The target is an ArsR/SmtB family transcription factor from Lactobacillales.

Target sequence: MSQDNKLIDDDRLLQKVQKIFHILSNETRLRIILSLDEQEMNVRQLEEAVGLSQSAISHQLAILRECDLVNSEKIGKTRVYRLSDDHVRGMIDTLVIHSQEQDQQE

Starting antibody Fv, numbered sequentially along its heavy (H:) and light (L:) chains: VH: QVQLKESGPGILQPSQTLSLTCSFSGFSPLSNVLGRSWIRQPSGKGLEWLAHINPIDLKYYNPSLKSRLKISKDTSNNQVFLKITSVDTADTATYYCVQSKVSYWGQGTSVTVSS VL: DIVLTQSPGSLAVSLGQRATISCRASESLRTDSLDNLHWYQQKPGQPPKLLIYRASTRISGIPDRFSGSGSRTDFTLTINPVEADDVATYYCQQDYNRLETFGAGTKLEIK

The predicted pose of the binder on its target:
């Protein structure tokens, strides 16, 4: 009863976390995320930053939006994408900073 | 490992144009999605942010210096450039290249504008 | 432009004591849940080194004796206890908007 519900909730949380890591392990999606961490962008700007076609970028944005890693807003006649919230931005920034390796003293 | 190296003229005279180059390596897959900044520091003084350029060629400048600054990049050669026109002795400083959102700074290049 | 005012300009502290450095912003640096203020340490002849990210997050390898606190406009860097290796100049920096600024710096000395 209570134990079964806790196990189901634990499994669901673990699967959600695993899915986020799986989504972010793809180089194209990671490049999109890092670009949006730098600033919000429309699809054309993401094409320029990532170096892929509009259709490829739009497909990856759909995947990222479904997982609530990015969201979008229509501003005038263009759709602008951004990281969903400060939790996502904080996670990405921490990973980038943690991953930095400086070898300034050879 | 990420490496950032600044280069410049060392010494120049007032009214000349200062040209700086930042070369970077060791982070090639992400070099096209991270921005770069120039920051300077006169000897014994504080840090002053000068300019930033992002991967989509959007450029941001310190407002007090904007009319004299030009930042640009060469993505294929992993280089970022800064030009400062009409230099004077107040532009004497160490100039740093910095990778956006990370703690990595180059070692800096010393520039002296001799009067 | 967002002005960052650090105080004091210089500070002399005995070994083993607490050092407190203040940074005040001319406007709030907070987005949703994050304060966009960072602390750097600079030793003579070296480039600045990031100590604290977003007000209170220590960078990997930074000792626990360094801590950051505050939010919105008022921020503090605390070094406790101060050790000889901490002699340096400390800067706060904001990246809340595209026009980054630094505080004027606080020079820490051992008395």
């Amino acid at each position: 009863m209570s134990q079964d519900n806790k196990l189901i909730d634990d499994d669901r949380l673990l699967q959600k976390v695993q899915k986020i890591f799986h989504i972010l392990s793809n180089e194209t999606r990671l490049r999109i995320i890092l670009s949006l961490d730098e600033q919000e962008m429309n699809v054309r700007q993401l094409e320029e930053a990532v170096g892929l076609s509009q259709s490829a970028i739009s497909h990856q944005l759909a995947i990222l939006r479904e997982c609530d890693l990015v969201n979008s807003e229509k501003i005038g006649k263009t759709r602008v994408y951004r990281l969903s919230d400060d939790h996502v931005r904080g996670m990405i920034d921490t990973l980038v900073i943690h991953s930095q390796e400086q070898d300034q003293q050879e | 490992q990420v490496q950032l190296k600044e280069s410049g003229p060392g010494i120049l005279q007032p009214s000349q144009t200062l040209s700086l180059t930042c070369s970077f390596s060791g982070f090639s897959p992400l070099s096209n999605v991270l921005g770069r900044s120039w920051i300077r520091q006169p000897s014994g003084k504080g840090l002053e942010w000068l300019a930033h350029i992002n991967p989509i060629d959007l450029k941001y400048y310190n407002p007090s210096l904007k009319s004299r600054l030009k930042i640009s990049k060469d993505t294929s050669n992993n280089q970022v450039f800064l030009k400062i026109t009409s230099v004077d002795t107040a532009d004497t400083a160490t100039y740093y290249c910095v990778q956006s959102k990370v703690s990595y700074w180059g070692q800096g290049t010393s520039v002296t504008v001799s009067s | 432009d967002i002005v960052l005012t650090q105080s004091p300009g210089s500070l002399a502290v005995s070994l083993g004591q607490r050092a407190t450095i203040s940074c005040r912003a001319s406007e709030s640096l907070r987005t949703d849940s994050l304060d966009n203020l960072h602390w750097y340490q600079q030793k003579p002849g070296q480039p600045p080194k990031l100590l604290i990210y977003r007000a209170s997050t220590r960078i990997s390898g930074i000792p626990d004796r360094f801590s950051g606190s505050g939010s919105r406009t008022d921020f503090t860097l605390t070094i406790n206890p101060v050790e000889a290796d901490d002699v340096a100049t400390y800067y706060c920096q904001q990246d809340y908007n595209r026009l980054e600024t630094f505080g004027a710096g606080t020079k820490l000395e051992i008395k």

Every structure and outcome here is a computed prediction, and nothing has been measured in a lab.

## Mutant 1

We begin with L:aspartate 32 to glutamate. The aspartate lies against the target's Asp86, bonding to it through its backbone despite their like charges. (Residues without a prefix are always the target's.)

Versus the starting design, this mutant is predicted to be the stronger binder, and it becomes the running best. Glutamate keeps that bond, adds one to Asp86's backbone and reaches Asp85, although L:Arg98 loses its earlier contacts. The extra length likely gives a better fit without changing the charge.

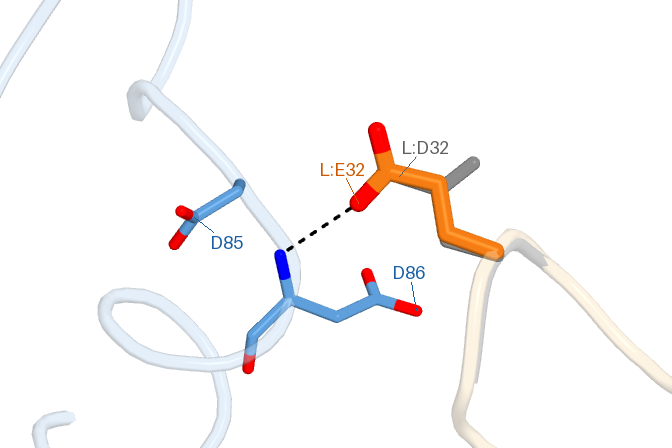
L:aspartate 32 to glutamate beside Asp85 and Asp86, with the old side chain gray, the new one orange and target residues blue. The close-ups each come from a single predicted structure, whose polar contacts are dashed; only those that persist from model to model count as bonds in the text.

## Mutant 2

Next come H:leucine 34 to isoleucine, H:isoleucine 56 to leucine and L:serine 33 to alanine. H:Leu34 grazes Glu38, Val96 and Gln100, H:Ile56 rests on Met41, Gln45, Glu48 and Ala49, and L:Ser33's backbone bonds to Asp86.

Applied to this binder, the set is predicted to be detrimental. The new residues keep nearly the same partners, while hydrogen bonds shift elsewhere. The contacts don't single out a cause.

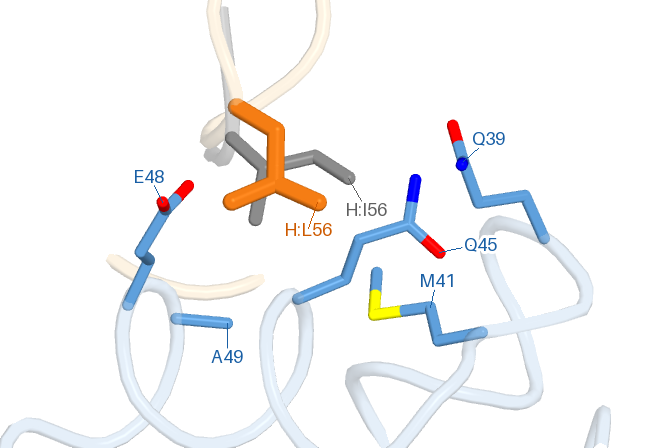
H:isoleucine 56 to leucine among Gln39, Met41, Gln45, Glu48 and Ala49.

## Mutant 3

Now take H:proline 55 to aspartate, H:tyrosine 104 to serine and L:arginine 98 to lysine. The proline touches Glu38, the tyrosine leans on Gln100 and Gln104, and the arginine hydrogen-bonds to Gln39.

The modelled interaction suffers. H:Asp55 bonds to Ser35, H:Ser104 only skims Gln104, and L:Lys98 turns to Glu38's backbone. A negative charge near Glu38 is one suspect, though the mutations can't be separated.

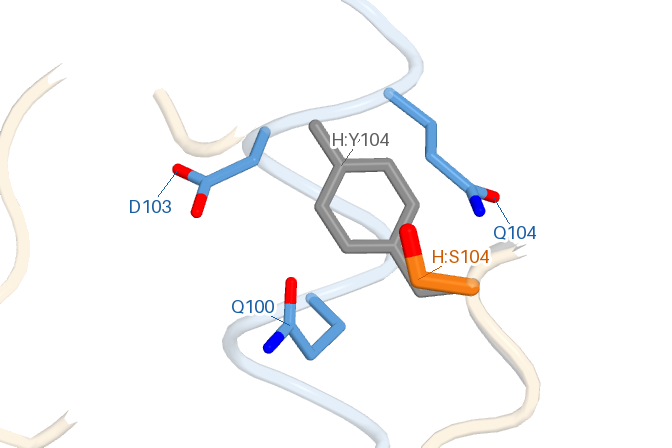
H:tyrosine 104 to serine near Gln100, Asp103 and Gln104.

## Mutant 4

Here we change H:asparagine 32 to aspartate, where the asparagine just brushes Arg31.

With this mutation, predicted binding weakens. Yet the aspartate forms a salt bridge with Arg31, so the contacts don't explain the loss. Perhaps the bridge fails to repay the cost of pulling water away from both charges.

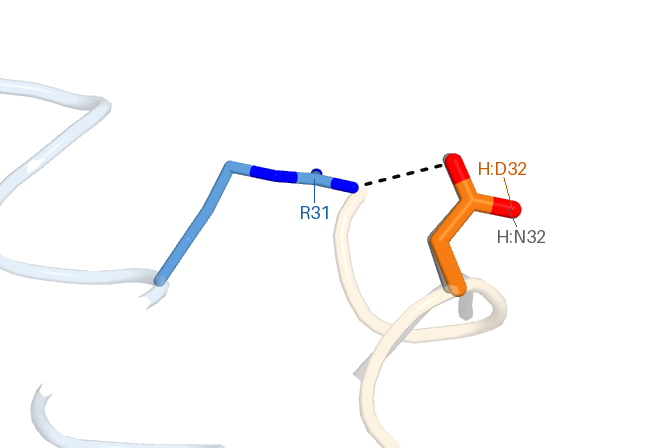
H:asparagine 32 to aspartate beside Arg31.

## Mutant 5

We combine H:leucine 30 to phenylalanine, H:proline 55 to aspartate and H:tyrosine 104 to phenylalanine. The leucine grazes the target's Leu34, the proline meets Glu38, and the tyrosine meets Gln100 and Gln104.

Versus the running best, this is expected to be the weaker binder. H:Phe30 spreads over Glu27, Arg31 and Leu34, but H:Asp55 and H:Phe104 find no lasting partner. Aspartate at H:55 is again a suspect, and again not isolated.

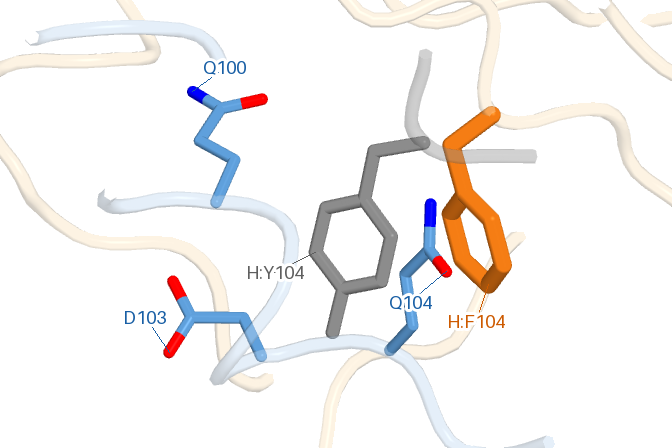
H:tyrosine 104 to phenylalanine near Gln100, Asp103 and Gln104.

## Mutant 6

Consider H:proline 55 to tyrosine, H:lysine 101 to methionine and L:glutamate 32 to arginine. The proline sits by Glu38, the lysine forms salt bridges with Asp37 and Asp93, and the glutamate holds Asp85 and Asp86.

Together, these are predicted to be severely detrimental. The antibody can no longer be placed reliably, so we have no new contacts to read. Methionine cannot form salt bridges, a plausible cost, but either other mutation could contribute.

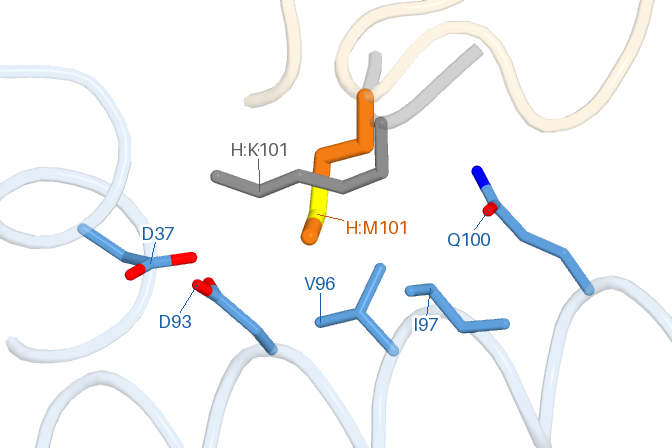
H:lysine 101 to methionine near Asp37, Asp93, Val96, Ile97 and Gln100.

## Mutant 7

We try H:tyrosine 104 to glutamine alone, replacing the ring that lies against Gln100 and Gln104.

The computed interaction is essentially unaffected, and we keep the tyrosine. Glutamine only skims Gln100, and H:Ser100 and H:Ser103 lose hydrogen bonds, while H:Val102 meets Gln100 and L:Ser60 bonds to Glu101. The ring appears dispensable, perhaps because other contacts compensate.

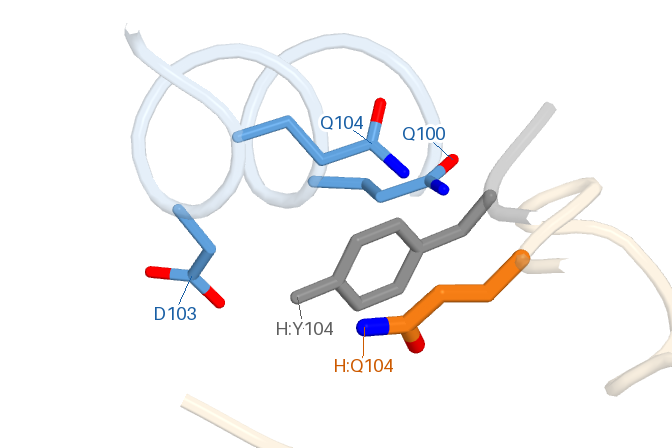
H:tyrosine 104 to glutamine near Gln100, Asp103 and Gln104.

## Mutant 8

Next is H:asparagine 54 to aspartate. The asparagine lightly touches Glu38 and Gln39.

With aspartate here, binding is expected to weaken. It gains a hydrogen bond to Gln39 as L:Arg98 loses its own. Since the shape hardly changes, the likely trouble is a negative charge beside Glu38.

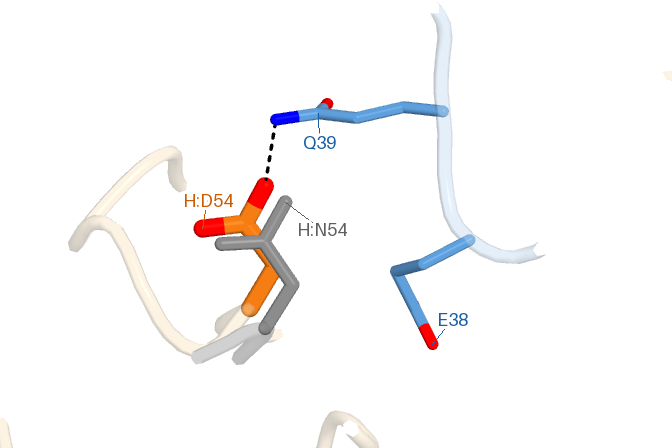
H:asparagine 54 to aspartate beside Glu38 and Gln39.

## Mutant 9

This mutant has H:tyrosine 60 to histidine, H:serine 103 to alanine and L:glutamate 32 to proline. The old residues hydrogen-bond to Gln39, Gln100 and Asp86, respectively.

Against the running best, it is predicted to bind more weakly. All those bonds disappear, leaving looser contacts, and L:Leu34 also loses its backbone bond to Asp86. Proline has no backbone NH to donate and may distort this loop, though the other mutations could share the blame.

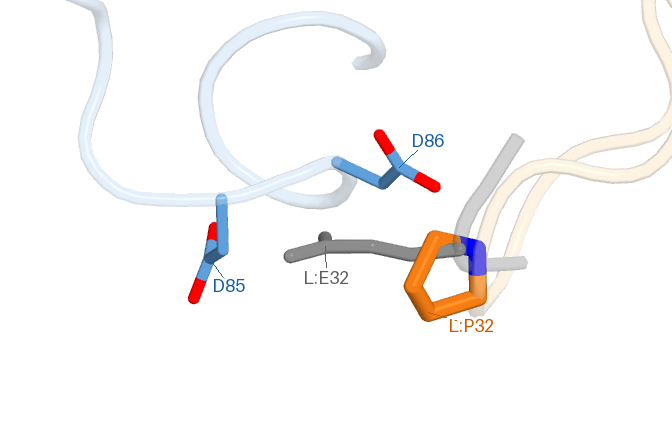
L:glutamate 32 to proline beside Asp85 and Asp86.

## Mutant 10

Now we make H:leucine 34 to valine, H:isoleucine 56 to tryptophan and L:arginine 98 to isoleucine. The leucine brushes Glu38, Val96 and Gln100, the isoleucine sits between Met41 and Ala49, and the arginine bonds to Gln39.

The combination is predicted to be highly detrimental, and no trustworthy complex emerges. Tryptophan may be too bulky for the isoleucine's place, but it isn't tested alone.

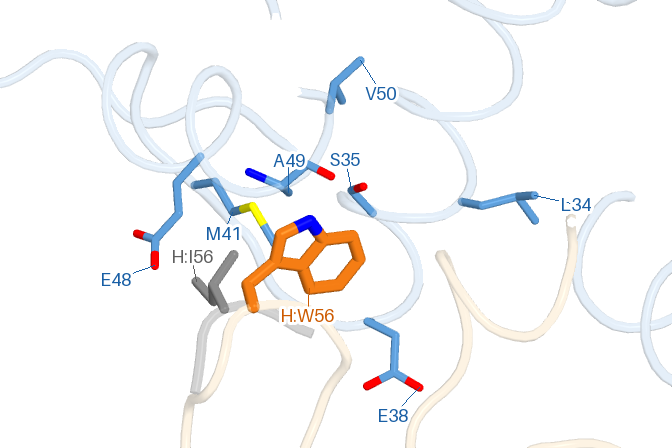
H:isoleucine 56 to tryptophan, laid onto the earlier design's pose, near the target's Leu34, Ser35, Glu38, Met41, Glu48, Ala49 and Val50.

## Mutant 11

Take H:proline 29 to serine, H:proline 55 to valine and H:leucine 58 to threonine. H:Pro29 grazes Arg31, H:Pro55 touches Glu38, and H:Leu58 rests on Gln39.

The modelled interaction benefits, making this the running best. H:Ser29 skims Glu27 and Arg31, and H:Val55 reaches Ala49. H:Thr58 and H:Asn54 now bond to Gln39, replacing H:Tyr60 and L:Arg98, while H:Leu30 settles against the target's Leu30 and Arg31. A small nonpolar group by Ala49 and a hydroxyl by Gln39 both make chemical sense, but the credit belongs to the set.

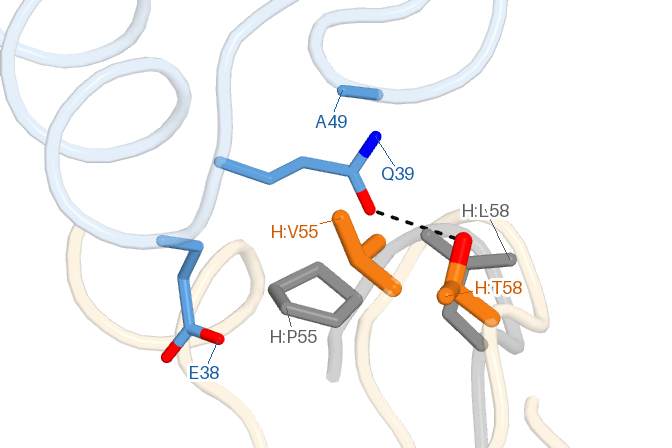
H:proline 55 to valine and H:leucine 58 to threonine near Glu38, Gln39 and Ala49.

## Mutant 12

We turn to L:leucine 34 to lysine. The leucine lies against Asp86 and Arg89, with its backbone bonded to Asp86.

With lysine, predicted binding weakens sharply, and the binding geometry becomes uncertain. We might expect Asp86 to welcome a positive charge, but Arg89 is also close. Repulsion and lost nonpolar packing are plausible causes.

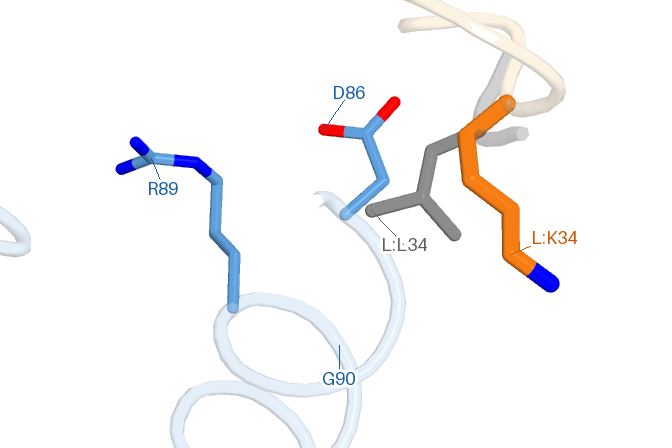
L:leucine 34 to lysine near Asp86, Arg89 and Gly90.

## Mutant 13

Here we pair H:tyrosine 60 to alanine with L:arginine 54 to phenylalanine. The tyrosine now only brushes Gln39, and the arginine forms a salt bridge with Asp93.

This is expected to be about as good a binder as the running best, which stays. The alanine is out of contact, the phenylalanine lies against Arg89 and Asp93, and H:Ser29 bonds to Arg31. The ring's packing may make up for the lost bridge.

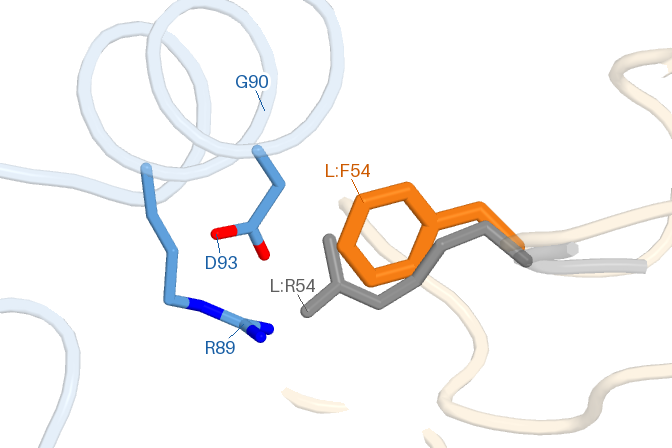
L:arginine 54 to phenylalanine near Arg89, Gly90 and Asp93.

## Mutant 14

Next come H:leucine 30 to isoleucine and H:glycine 35 to serine. The leucine touches the target's Leu30 and Arg31, and the glycine's backbone bonds to Glu38.

Applied to this binder, the pair is predicted to be detrimental. The isoleucine adds contact with the target's Leu34, and the serine bonds to Glu38 while H:His52 lets go of it. A side chain at H:35 may crowd this spot, but the contacts don't settle it.

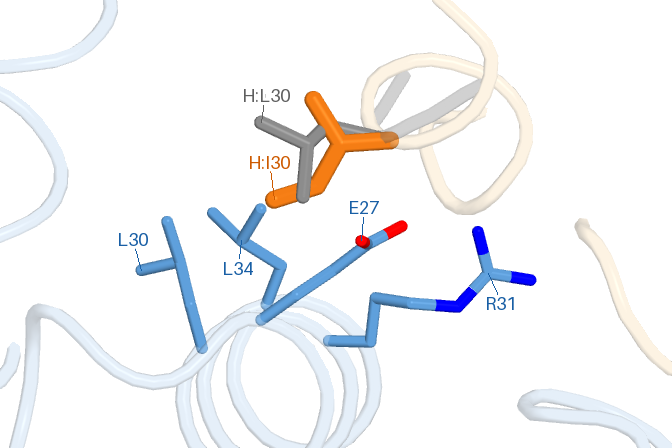
H:leucine 30 to isoleucine near the target's Glu27, Leu30, Arg31 and Leu34.

## Mutant 15

Now consider L:serine 60 to aspartate. The serine's backbone hydrogen-bonds to Glu101.

The predicted interaction suffers badly. The backbone bond survives, but the new carboxylate sits close to Glu101's own. Repulsion between them is the likely reason.

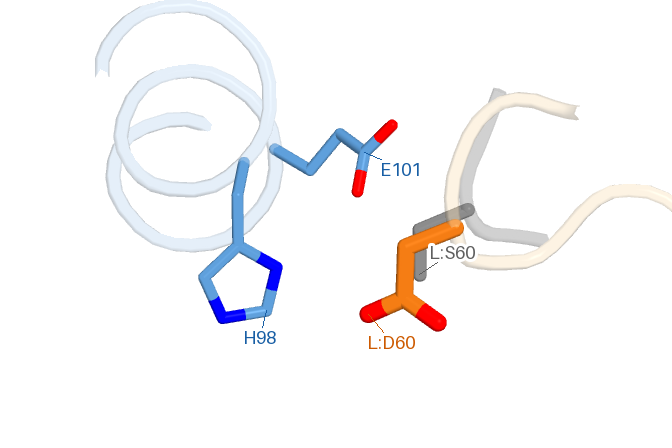
L:serine 60 to aspartate near His98 and Glu101.

## Mutant 16

We combine H:glycine 35 to methionine with L:serine 33 to leucine. Both old residues bond through their backbones, the glycine to Glu38 and the serine to Asp86.

With these mutations, computed binding weakens. Both bonds remain, the methionine presses against Glu38, and the leucine covers Asp86 and His87. H:His52 again releases Glu38. Replacing H:Gly35 is the common thread with mutant 14, which hints at limited room without clearing the leucine.

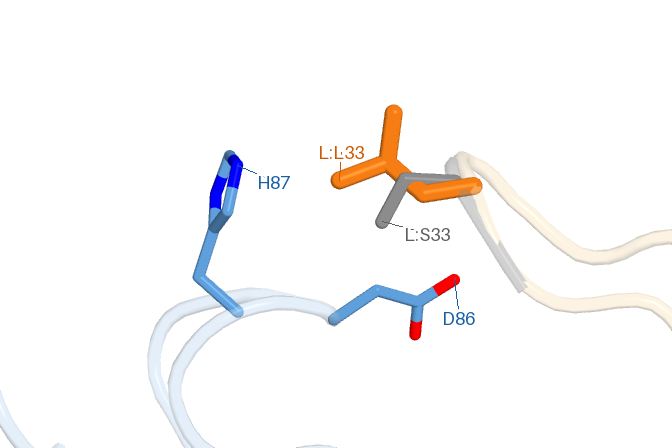
L:serine 33 to leucine beside Asp86 and His87.

## Mutant 17

Now take H:serine 31 to isoleucine and L:serine 33 to isoleucine. H:Ser31 has no regular partner on the target, and L:Ser33 has its backbone bond to Asp86.

Versus the running best, this is predicted to be a much stronger binder, and it takes over. L:Ile33 keeps the bond and rests on Asp86 and His87, while H:Ile31 grazes Val96. H:Ser29 bonds to Arg31, and H:Leu34 meets the target's Leu34. H:His52 releases Glu38 here too, so that bond seems expendable. Added nonpolar contact probably helps, though neither isoleucine is tested alone.

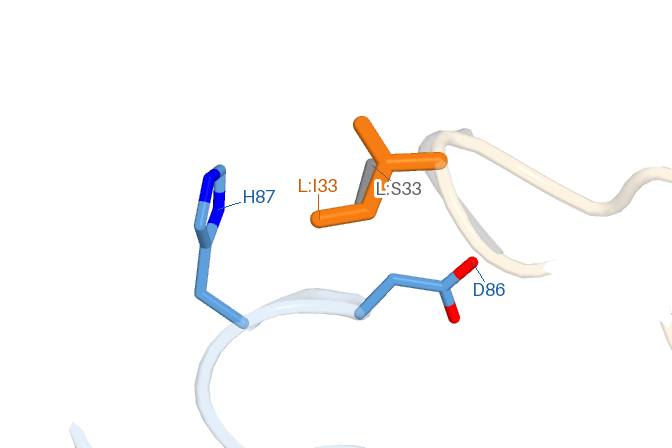
L:serine 33 to isoleucine beside Asp86 and His87.

## Mutant 18

We try L:isoleucine 33 to valine, shortening the side chain that rests on Asp86 and His87.

This mutation is predicted to be neutral, so isoleucine stays. Valine keeps the same partners and the backbone bond. The shared branch near the backbone may be all this position needs.

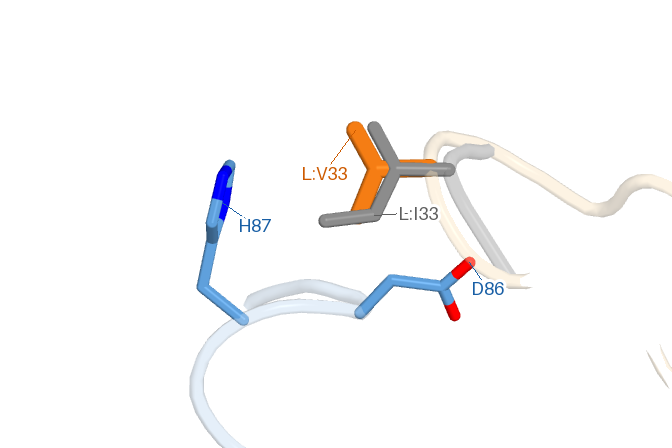
L:isoleucine 33 to valine beside Asp86 and His87.

## What this target wants

The best design overall is mutant 17, predicted to bind far better than the start. It carries H:Ser29, H:Ile31, H:Val55, H:Thr58, L:Glu32 and L:Ile33.

Final sequence: VH: QVQLKESGPGILQPSQTLSLTCSFSGFSSLINVLGRSWIRQPSGKGLEWLAHINVIDTKYYNPSLKSRLKISKDTSNNQVFLKITSVDTADTATYYCVQSKVSYWGQGTSVTVSS VL: DIVLTQSPGSLAVSLGQRATISCRASESLRTEILDNLHWYQQKPGQPPKLLIYRASTRISGIPDRFSGSGSRTDFTLTINPVEADDVATYYCQQDYNRLETFGAGTKLEIK

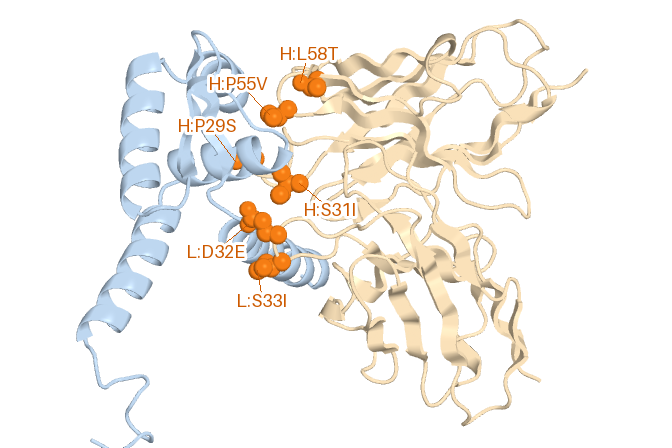
The whole final complex, with the target pale blue, the binder pale orange and side chains that differ from the start as orange spheres.

Around the target's Asp86, the predictions favor a light-chain loop that offers backbone hydrogen bonds, with glutamate at L:32, isoleucine or valine at L:33 and leucine at L:34.

Around Glu38 and Gln39, they favor glycine at H:35, neutral hydrogen-bonding side chains at H:54 and H:58, and modest aliphatic ones at H:55 and H:56, reaching Ala49 and Met41. H:Ser29 and H:Leu30 hold the patch around Arg31, H:Lys101 pairs with Asp37 and Asp93, and L:Tyr53 also bonds to Asp93. Much of this rests on grouped mutations or modelled contacts alone. H:104 tolerates glutamine, and L:54 tolerates phenylalanine, at least alongside H:Ala60.

Most clearly, the predictions disfavor new charges: aspartate at H:54 or L:60, beside the target's glutamates, lysine at L:34, and even aspartate at H:32, despite its salt bridge. More tentatively, they argue against large rings at H:55 and H:56 and proline at L:32. What they favor is a close, mostly uncharged fit that preserves the backbone hydrogen bonds.